Q: The target is a leucine rich repeat variant from Enterobacterales: MIHTIEEFVRLRNSNIPAEYMRAGVDEAPLLIWKELIEKKPDMRVWVARNKTIPKEIIVALSKDDNPIVRDAIAAKYPLDMDIYLSLSKDPDEGIRARLTYNKGLPISILKEMSESDPSDFVKSQAIDRYQQRIT

The starting minibinder is: MIILKKKDGVLTIEVKEPYLDITVKKKKGSNEATFTLIGEDVPEKTKTFNIKDKNFAEQVKEFTKEIAKTHDDKNLLDADLANIFHYLKQNQ

This is the structural model for those sequences.
Amino acid sequence: MIHTIEEFVRLRNSNIPAEYMRAGVDEAPLLIWKELIEKKPDMRVWVARNKTIPKEIIVALSKDDNPIVRDAIAAKYPLDMDIYLSLSKDPDEGIRARLTYNKGLPISILKEMSESDPSDFVKSQAIDRYQQRIT
Amino acid sequence: MIILKKKDGVLTIEVKEPYLDITVKKKKGSNEATFTLIGEDVPEKTKTFNIKDKNFAEQVKEFTKEIAKTHDDKNLLDADLANIFHYLKQNQ
Repeated sequence: MIHTIEEFVRLRNSNIPAEYMRAGVDEAPLLIWKELIEKKPDMRVWVARNKTIPKEIIVALSKDDNPIVRDAIAAKYPLDMDIYLSLSKDPDEGIRARLTYNKGLPISILKEMSESDPSDFVKSQAIDRYQQRIT
Repeated sequence: MIILKKKDGVLTIEVKEPYLDITVKKKKGSNEATFTLIGEDVPEKTKTFNIKDKNFAEQVKEFTKEIAKTHDDKNLLDADLANIFHYLKQNQ
């Protein structure tokens, strides 16, 4: 378990595989995740990639101003329906394209993206991914 | 995560994942894109591809196939490569 924001930063920046893997899989108190997001903006993408972060943290990071952080959330599954809907309409086409690869993306949303996404690139990705799911 | 940088006529695409880094560099007006891979348990590799080759995507997929070991990592890599190919196509 990670008990301080400094411990998370040390683990993430470590050259030792066992240590930087802990940053991706170790739990921490909710207050520590909140403190990281507030005080360490450069760590938000790595908070997003941690497999144990609670829903409140996922929701907050899915709305982050930095598309790199939102993109990290788009790679996670399962997500709540509201988050999938929000990401499917994200202004960043790269995030929407990534979302088409998300294994937890509801097939109804994937189908809608394949039919109506404003980006030809995203639409093409969604078509291909949708066809793979129905076969 | 994918980071795009355009500086001094060079497009740089950086992919940073927990288990791998991919850096792609291409000069404006060039058909050549240079991929540098740094992964856990994979020696650093660099290779240059012609983006106009009909089998460009297949060449890159073969070059990167050993980086992603799990089904989740392979799926993440596939998504990243799709975005890389799109960004390279936009910046020919």

A: Every structure and binding effect here is computed, not measured.

Q: Binder Asn75 hydrogen-bonds to the backbone of target Tyr101 and rests against target Lys103. Would you estimate that swapping Asn75 to Asp improves, impairs or maintains binding?

A: It likely impairs it. Asp75 only grazes Lys103, and binder Asp72 loses its salt bridge to that lysine. Aspartate lacks asparagine's amide hydrogens, which the backbone bond probably needs. The starting design remains the template, the best design so far.

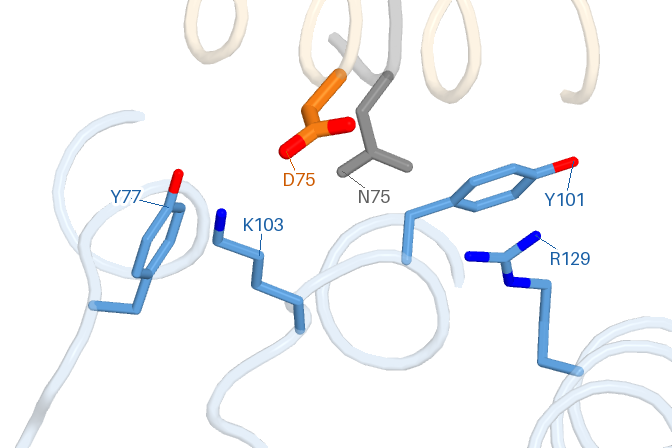
Asn75 to Asp, with the old side chain gray, the new one orange, and target Tyr77, Tyr101, Lys103 and Arg129 blue. These views use one predicted model apiece and draw its polar contacts as dashes; some don't hold up in repeat predictions, and the text doesn't count them.

Q: Binder Glu17 forms a salt bridge with target Arg49. What is the impact of Glu17 to Thr together with Asn75 to Gln?

A: Predicted binding strength decreases sharply. Thr17 has no lasting contact and Gln75 merely brushes target Tyr101 and Lys103, although binder Leu76 now meets target Ala75. Either swap could be responsible.

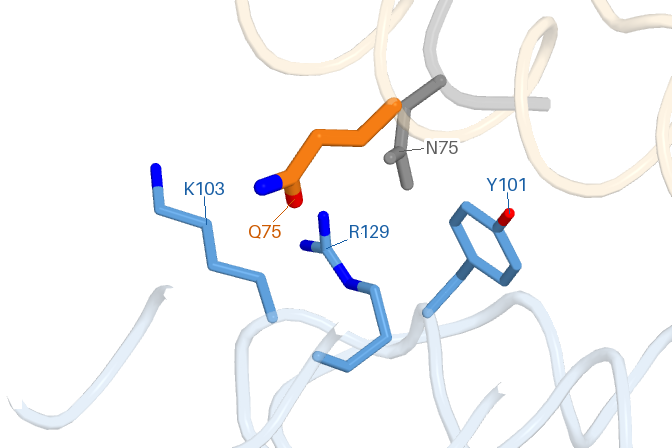
Asn75 to Gln, with target Tyr101, Lys103 and Arg129.

Q: Binder Lys16, on the second strand, grazes target Trp46 and Arg49. What would you anticipate from Lys16 to Tyr?

A: A predicted improvement, so this candidate becomes the template. Tyr16 hydrogen-bonds to Arg49 through its backbone, so the ring may help indirectly, by settling the strand against the target.

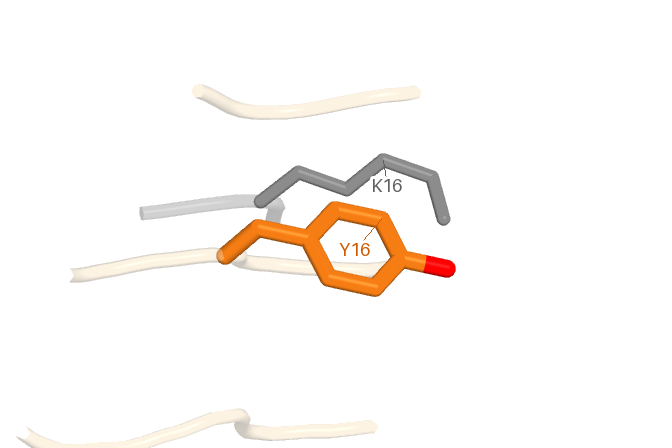
Lys16 to Tyr, with no target residue close enough to draw.

Q: On the binder's second helix, Asp78 lies against target Tyr101 and Gln90 hydrogen-bonds to target Glu93. Does Asp78 to Arg plus Gln90 to Lys tend to improve or spoil binding?

A: It tends to improve it in the predictions, and both swaps join the template. Lys90 forms a salt bridge with Glu93, while Arg78 stays against Tyr101 despite the like charge of target Arg129 nearby. Binder Met1, Ile2 and Ile3 gain contacts with target Ala72, Asp71 and Ile68, respectively. The new charge pair plausibly helps, but this candidate cannot separate the swaps.

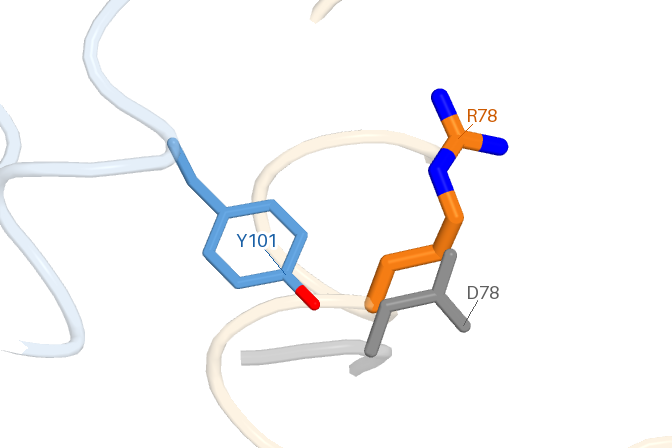
Asp78 to Arg, with target Tyr101.

Q: Binder Tyr87 lightly touches target Asp92 and Gly94. True or false: Tyr87 to Arg would outperform the template.

A: False, it is predicted to underperform badly, and no reliable bound arrangement emerges. Such faint contacts don't explain that, though the ring may support the binder's own fold.

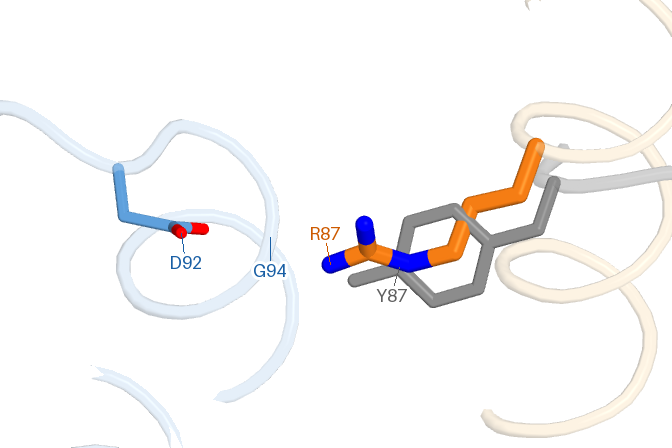
Tyr87 to Arg, with target Asp92 and Gly94.

Q: I only have budget for swaps that improve binding. Binder Arg78 leans on target Tyr101, close to target Arg129. Does returning Arg78 to Asp qualify?

A: It doesn't; predicted binding goes down. Asp78 still touches Tyr101, and the like-charge pairing is gone, yet arginine does better. A longer side chain may cover the ring more effectively, or a negative charge may be unwelcome here.

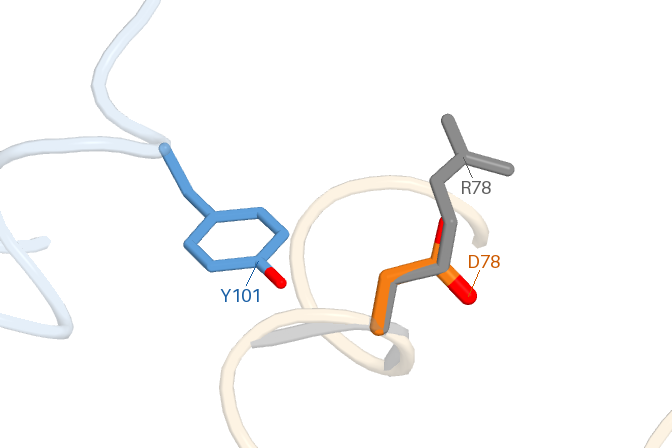
Arg78 to Asp, with target Tyr101.

Q: In the template, binder Glu17 makes a backbone hydrogen bond to target Arg49 and a salt bridge with target Arg98. What is your estimate for Glu17 to Leu?

A: It likely impairs binding severely. Leu17 keeps the backbone bond but cannot pair with Arg98, which suggests that the salt bridge matters.

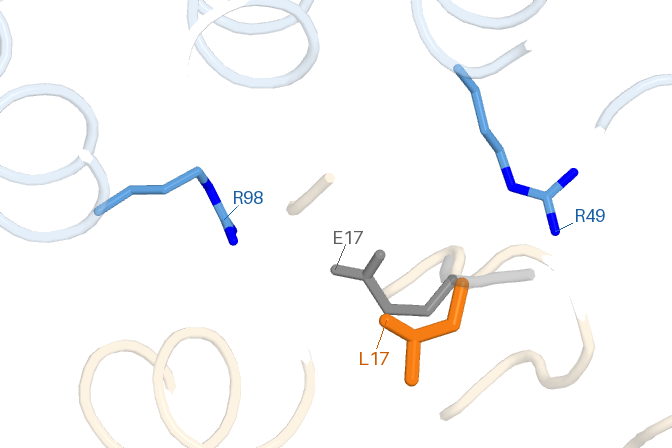
Glu17 to Leu, with target Arg49 and Arg98.

Q: Binder Ile2 bonds through its backbone to target Asp71. Binder His86 hydrogen-bonds to target Glu93 and nestles against it and target Phe121. Identify the impact of Ile2 to Ala with His86 to Tyr.

A: Computed binding strength decreases greatly, and the binder cannot be placed with confidence. Tyrosine may be too large for the histidine's site, but the two effects are entangled.

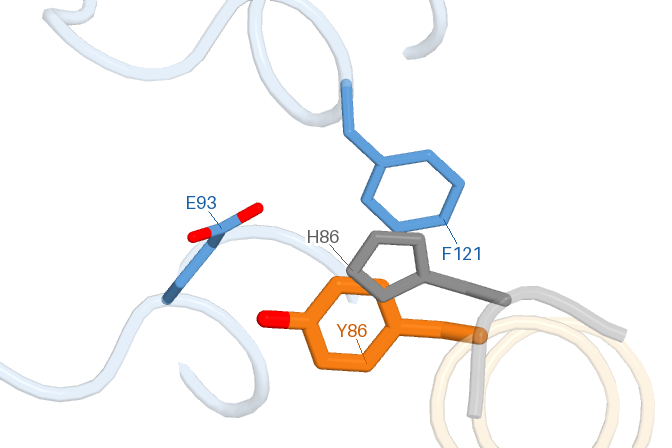
His86 to Tyr, with target Glu93 and Phe121.

Q: Binder Asp21, on the third strand, skims target Tyr20 and Arg49. What would you expect from Asp21 to Trp?

A: A steep predicted decline. Trp21 finds no stable partner. Binder Glu17 trades its backbone bond to Arg49 for a salt bridge, while binder Met1 and Pro18 lose touch with target Ala72 and Lys51. The bulky ring probably shifts how the strands sit.

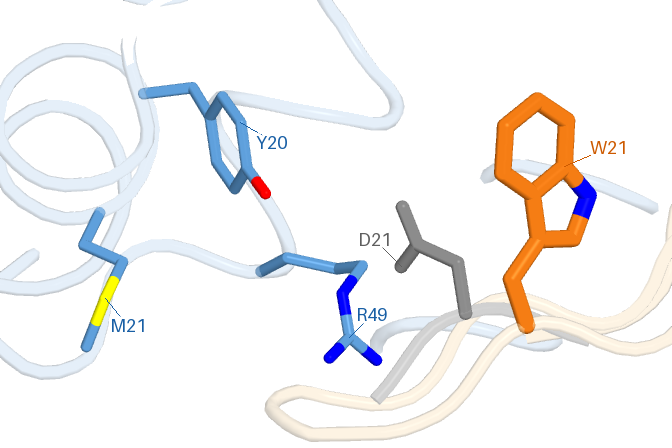
Asp21 to Trp, with target Tyr20, Met21 and Arg49.

Q: Does His86 to Phe alone, at the binder's contact with target Glu93 and Phe121, tend to improve or spoil binding?

A: It is predicted to spoil it badly, leaving no trustworthy model of the complex. Phenylalanine keeps an aromatic ring but has no nitrogen to hydrogen-bond with Glu93, so a ring alone seems insufficient.

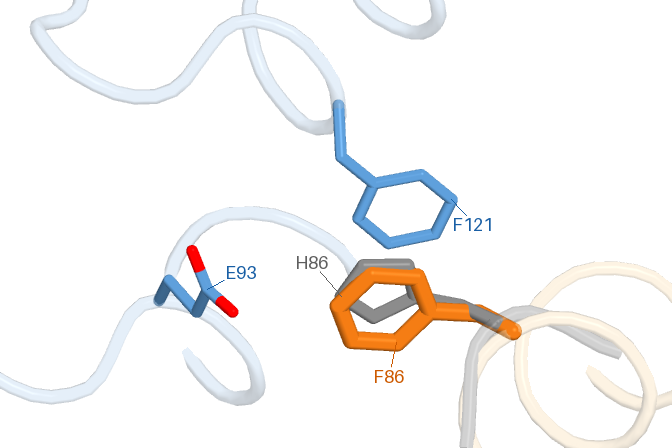
His86 to Phe, with target Glu93 and Phe121.

Q: Binder Leu20, on the third strand, has no persistent target contact. True or false: Leu20 to Phe would beat the template.

A: True, it is predicted to bind better, and it becomes the template. Phe20 makes no persistent contact either. Binder His71 gains a hydrogen bond to target Lys103, while binder Asn75 loses one to target Arg129. The benefit looks indirect, perhaps through packing within the binder.

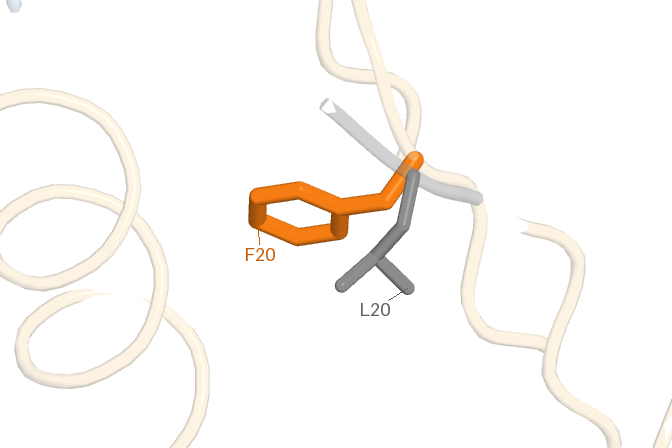
Leu20 to Phe, with no target residue near enough to show.

Q: Back at binder His86, which sits against target Glu93 and Phe121, does His86 to Ser earn a place in my budget?

A: It doesn't; expected binding drops steeply, with no dependable placement on the target. Serine can hydrogen-bond, but is probably too short to reach Glu93 or cover Phe121.

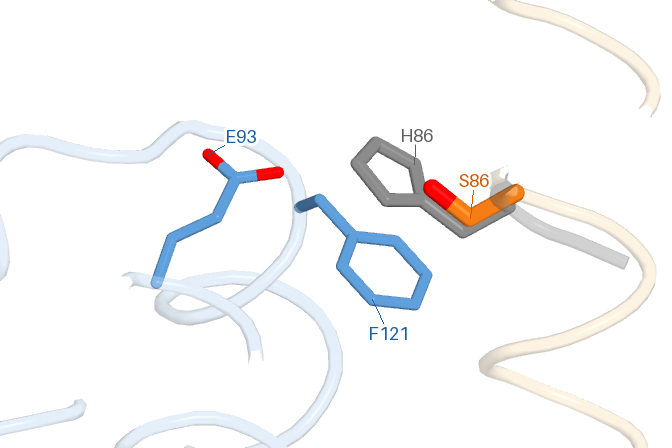
His86 to Ser, with target Glu93 and Phe121.

Q: Binder Glu17 and Asp80 both form salt bridges with target Arg98. Estimate the effect of Glu17 to Asp with Asp80 to Thr.

A: The pair likely impairs binding greatly. Asp17 only grazes target Arg49, and Thr80 hardly reaches Arg98. Binder Pro18, His71 and Ala82 also lose contacts. Shortening one acid and removing the other apparently leaves Arg98 unpaired, though each swap's share is unknown.

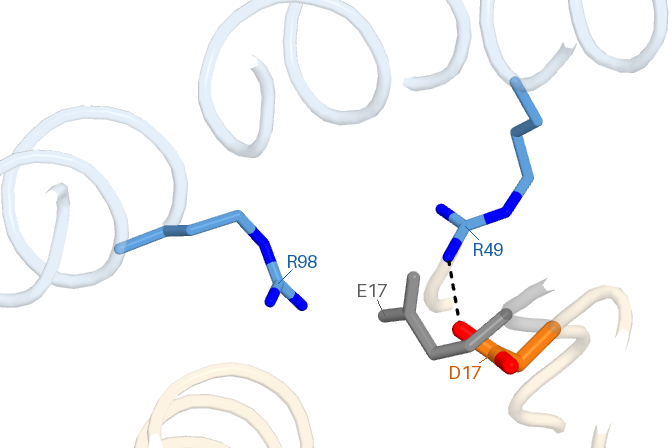
Glu17 to Asp, with target Arg49 and Arg98.

Q: Binder Arg78 still rests on target Tyr101 near target Arg129. What does Arg78 to Met do to binding strength?

A: Predicted strength is essentially unaffected, so the template keeps arginine. Met78 also lies against Tyr101. Since methionine ties and aspartate falls behind, a long side chain seems useful and a positive charge optional.

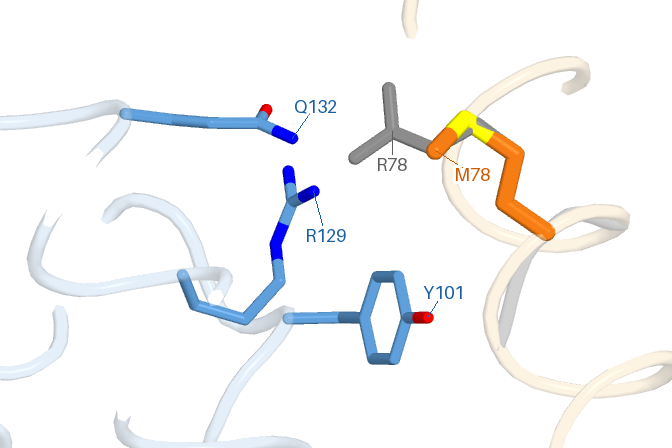
Arg78 to Met, with target Tyr101, Arg129 and Gln132.

Q: Binder Ile38 brushes target Tyr20 and Met21. Binder Asn83 hydrogen-bonds to the backbone of target Gly94 and touches target Phe121. What would you anticipate from Ile38 to Ser with Asn83 to Asp?

A: A large predicted decline, without a credible bound structure. Aspartate may forfeit the bond to Gly94, and serine may loosen the binder's fourth strand. Neither can be blamed alone.

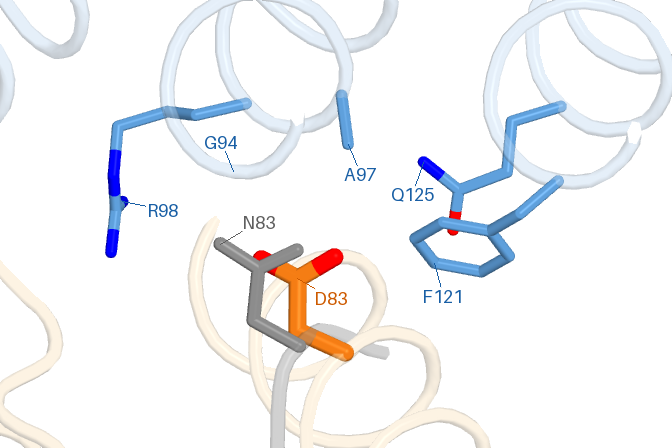
Asn83 to Asp, with target Gly94, Ala97, Arg98, Phe121 and Gln125.

Q: Binder Ile2 holds target Asp71 by a backbone hydrogen bond. Does Ile2 to Ser tend to help or hurt?

A: It seems to do neither in the predictions, and the template stands. Ser2 keeps that bond, which presumably depends little on the side chain, and adds one to target Arg98 without evident benefit.

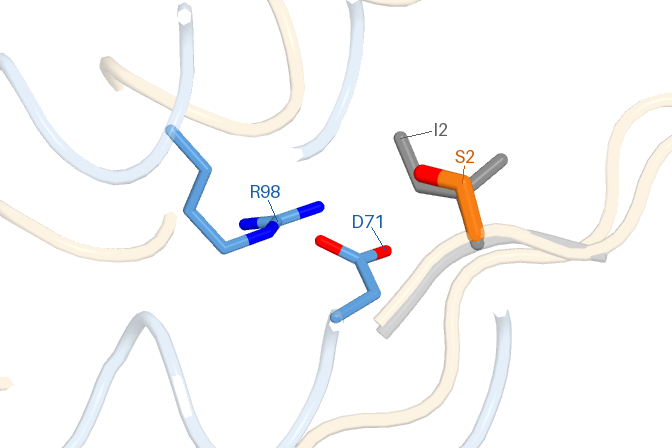
Ile2 to Ser, with target Asp71 and Arg98.

Q: Binder Pro18, in a loop, rests against target Lys51, and binder His86 engages target Glu93 and Phe121. True or false: Pro18 to Val with His86 to Thr would outperform the template.

A: False, it is expected to fall far short, and its position on the target is uncertain. Losing the histidine could suffice, given the other candidates at that site, but valine may also disturb the loop.

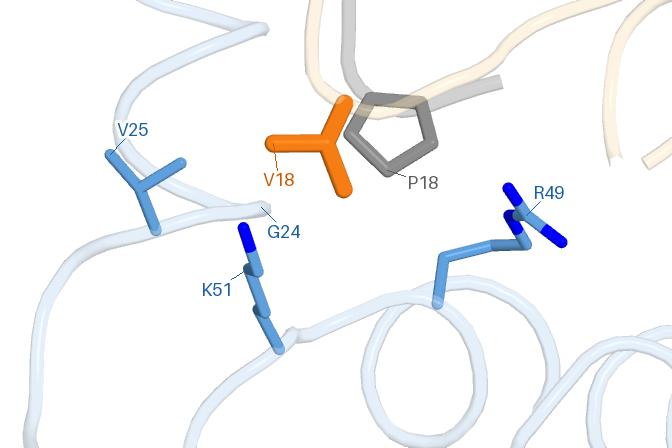
Pro18 to Val, with target Gly24, Val25, Arg49 and Lys51.

Q: Binder Glu17 links target Arg49 and Arg98, and binder Ala79 sits against target Tyr101. Does Glu17 to Ile with Ala79 to Gly qualify for my budget?

A: It doesn't; modelled binding goes far down. Ile17 keeps only the backbone bond to Arg49, and Gly79 scarcely meets Tyr101. Along the helix, binder Asp72 and Arg78 gain contacts, while His71 and Asn83 lose hydrogen bonds and His86 loses its packing against target Glu93. The missing salt bridge and a more flexible helix could both contribute.

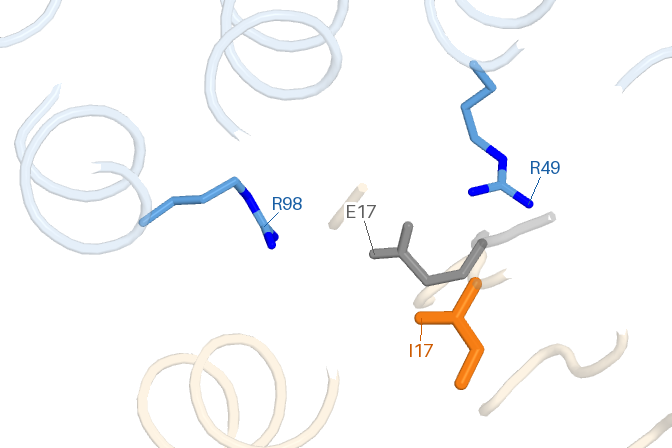
Glu17 to Ile, with target Arg49 and Arg98.

Q: Binder Ile3 lies against target Ile68. Would Ile3 to Met improve, impair or maintain binding?

A: It likely maintains it, so the template is unchanged. Met3 reaches target Trp46 as well as Ile68, and this nonpolar patch seems to accept either side chain.

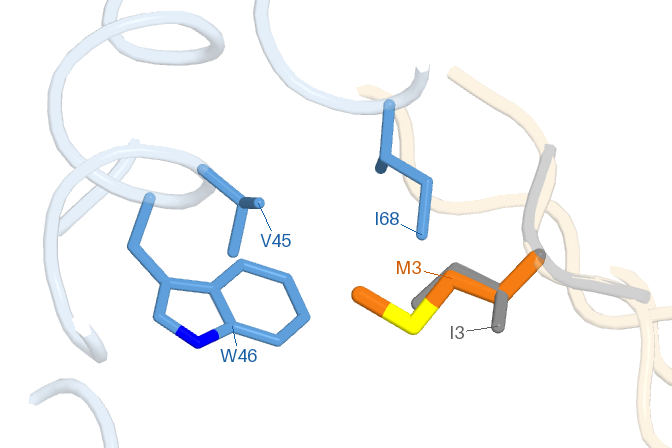
Ile3 to Met, with target Val45, Trp46 and Ile68.

Q: Which candidate ranks highest overall?

A: The one carrying Lys16 to Tyr, Leu20 to Phe, Asp78 to Arg and Gln90 to Lys. It has a confidently modelled interface and is predicted to bind far better than the start: MIILKKKDGVLTIEVYEPYFDITVKKKKGSNEATFTLIGEDVPEKTKTFNIKDKNFAEQVKEFTKEIAKTHDDKNLLRADLANIFHYLKKNQ

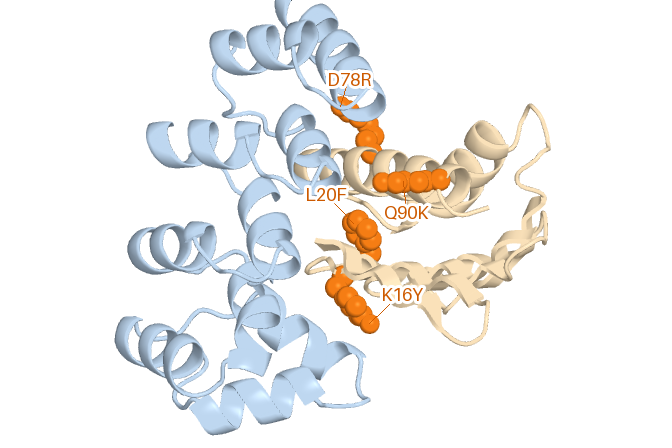
The final complex, with the target pale blue, the binder pale orange and side chains that differ from the start as orange spheres.

Q: What does this target want from a binder?

A: Along the binder's second helix, the predictions favor His86, whose compact polar ring meets target Glu93 and Phe121, with Lys90 also pairing with Glu93. Target Tyr101 is covered by binder Ala79, Ala82 and a long side chain, Arg or Met, at position 78. The amides of binder Asn75 and Asn83 bond to the target's backbone, while binder His71 and Asp72 hold target Lys103.

They also favor binder Glu17 and Asp80 as acidic partners for target Arg98, and nonpolar residues at binder positions 1 and 3 around target Ile68. Aromatic rings suit binder position 16, which ends up against target Trp46, and position 20, which seems to act indirectly. Binder position 2 binds through its backbone and tolerates serine.

The predictions disfavor replacing binder His86, removing the charge of Glu17, and placing aspartate at 75 or 78. They also warn against tryptophan at 21 and arginine at 87, even though those binder positions hardly touch the target.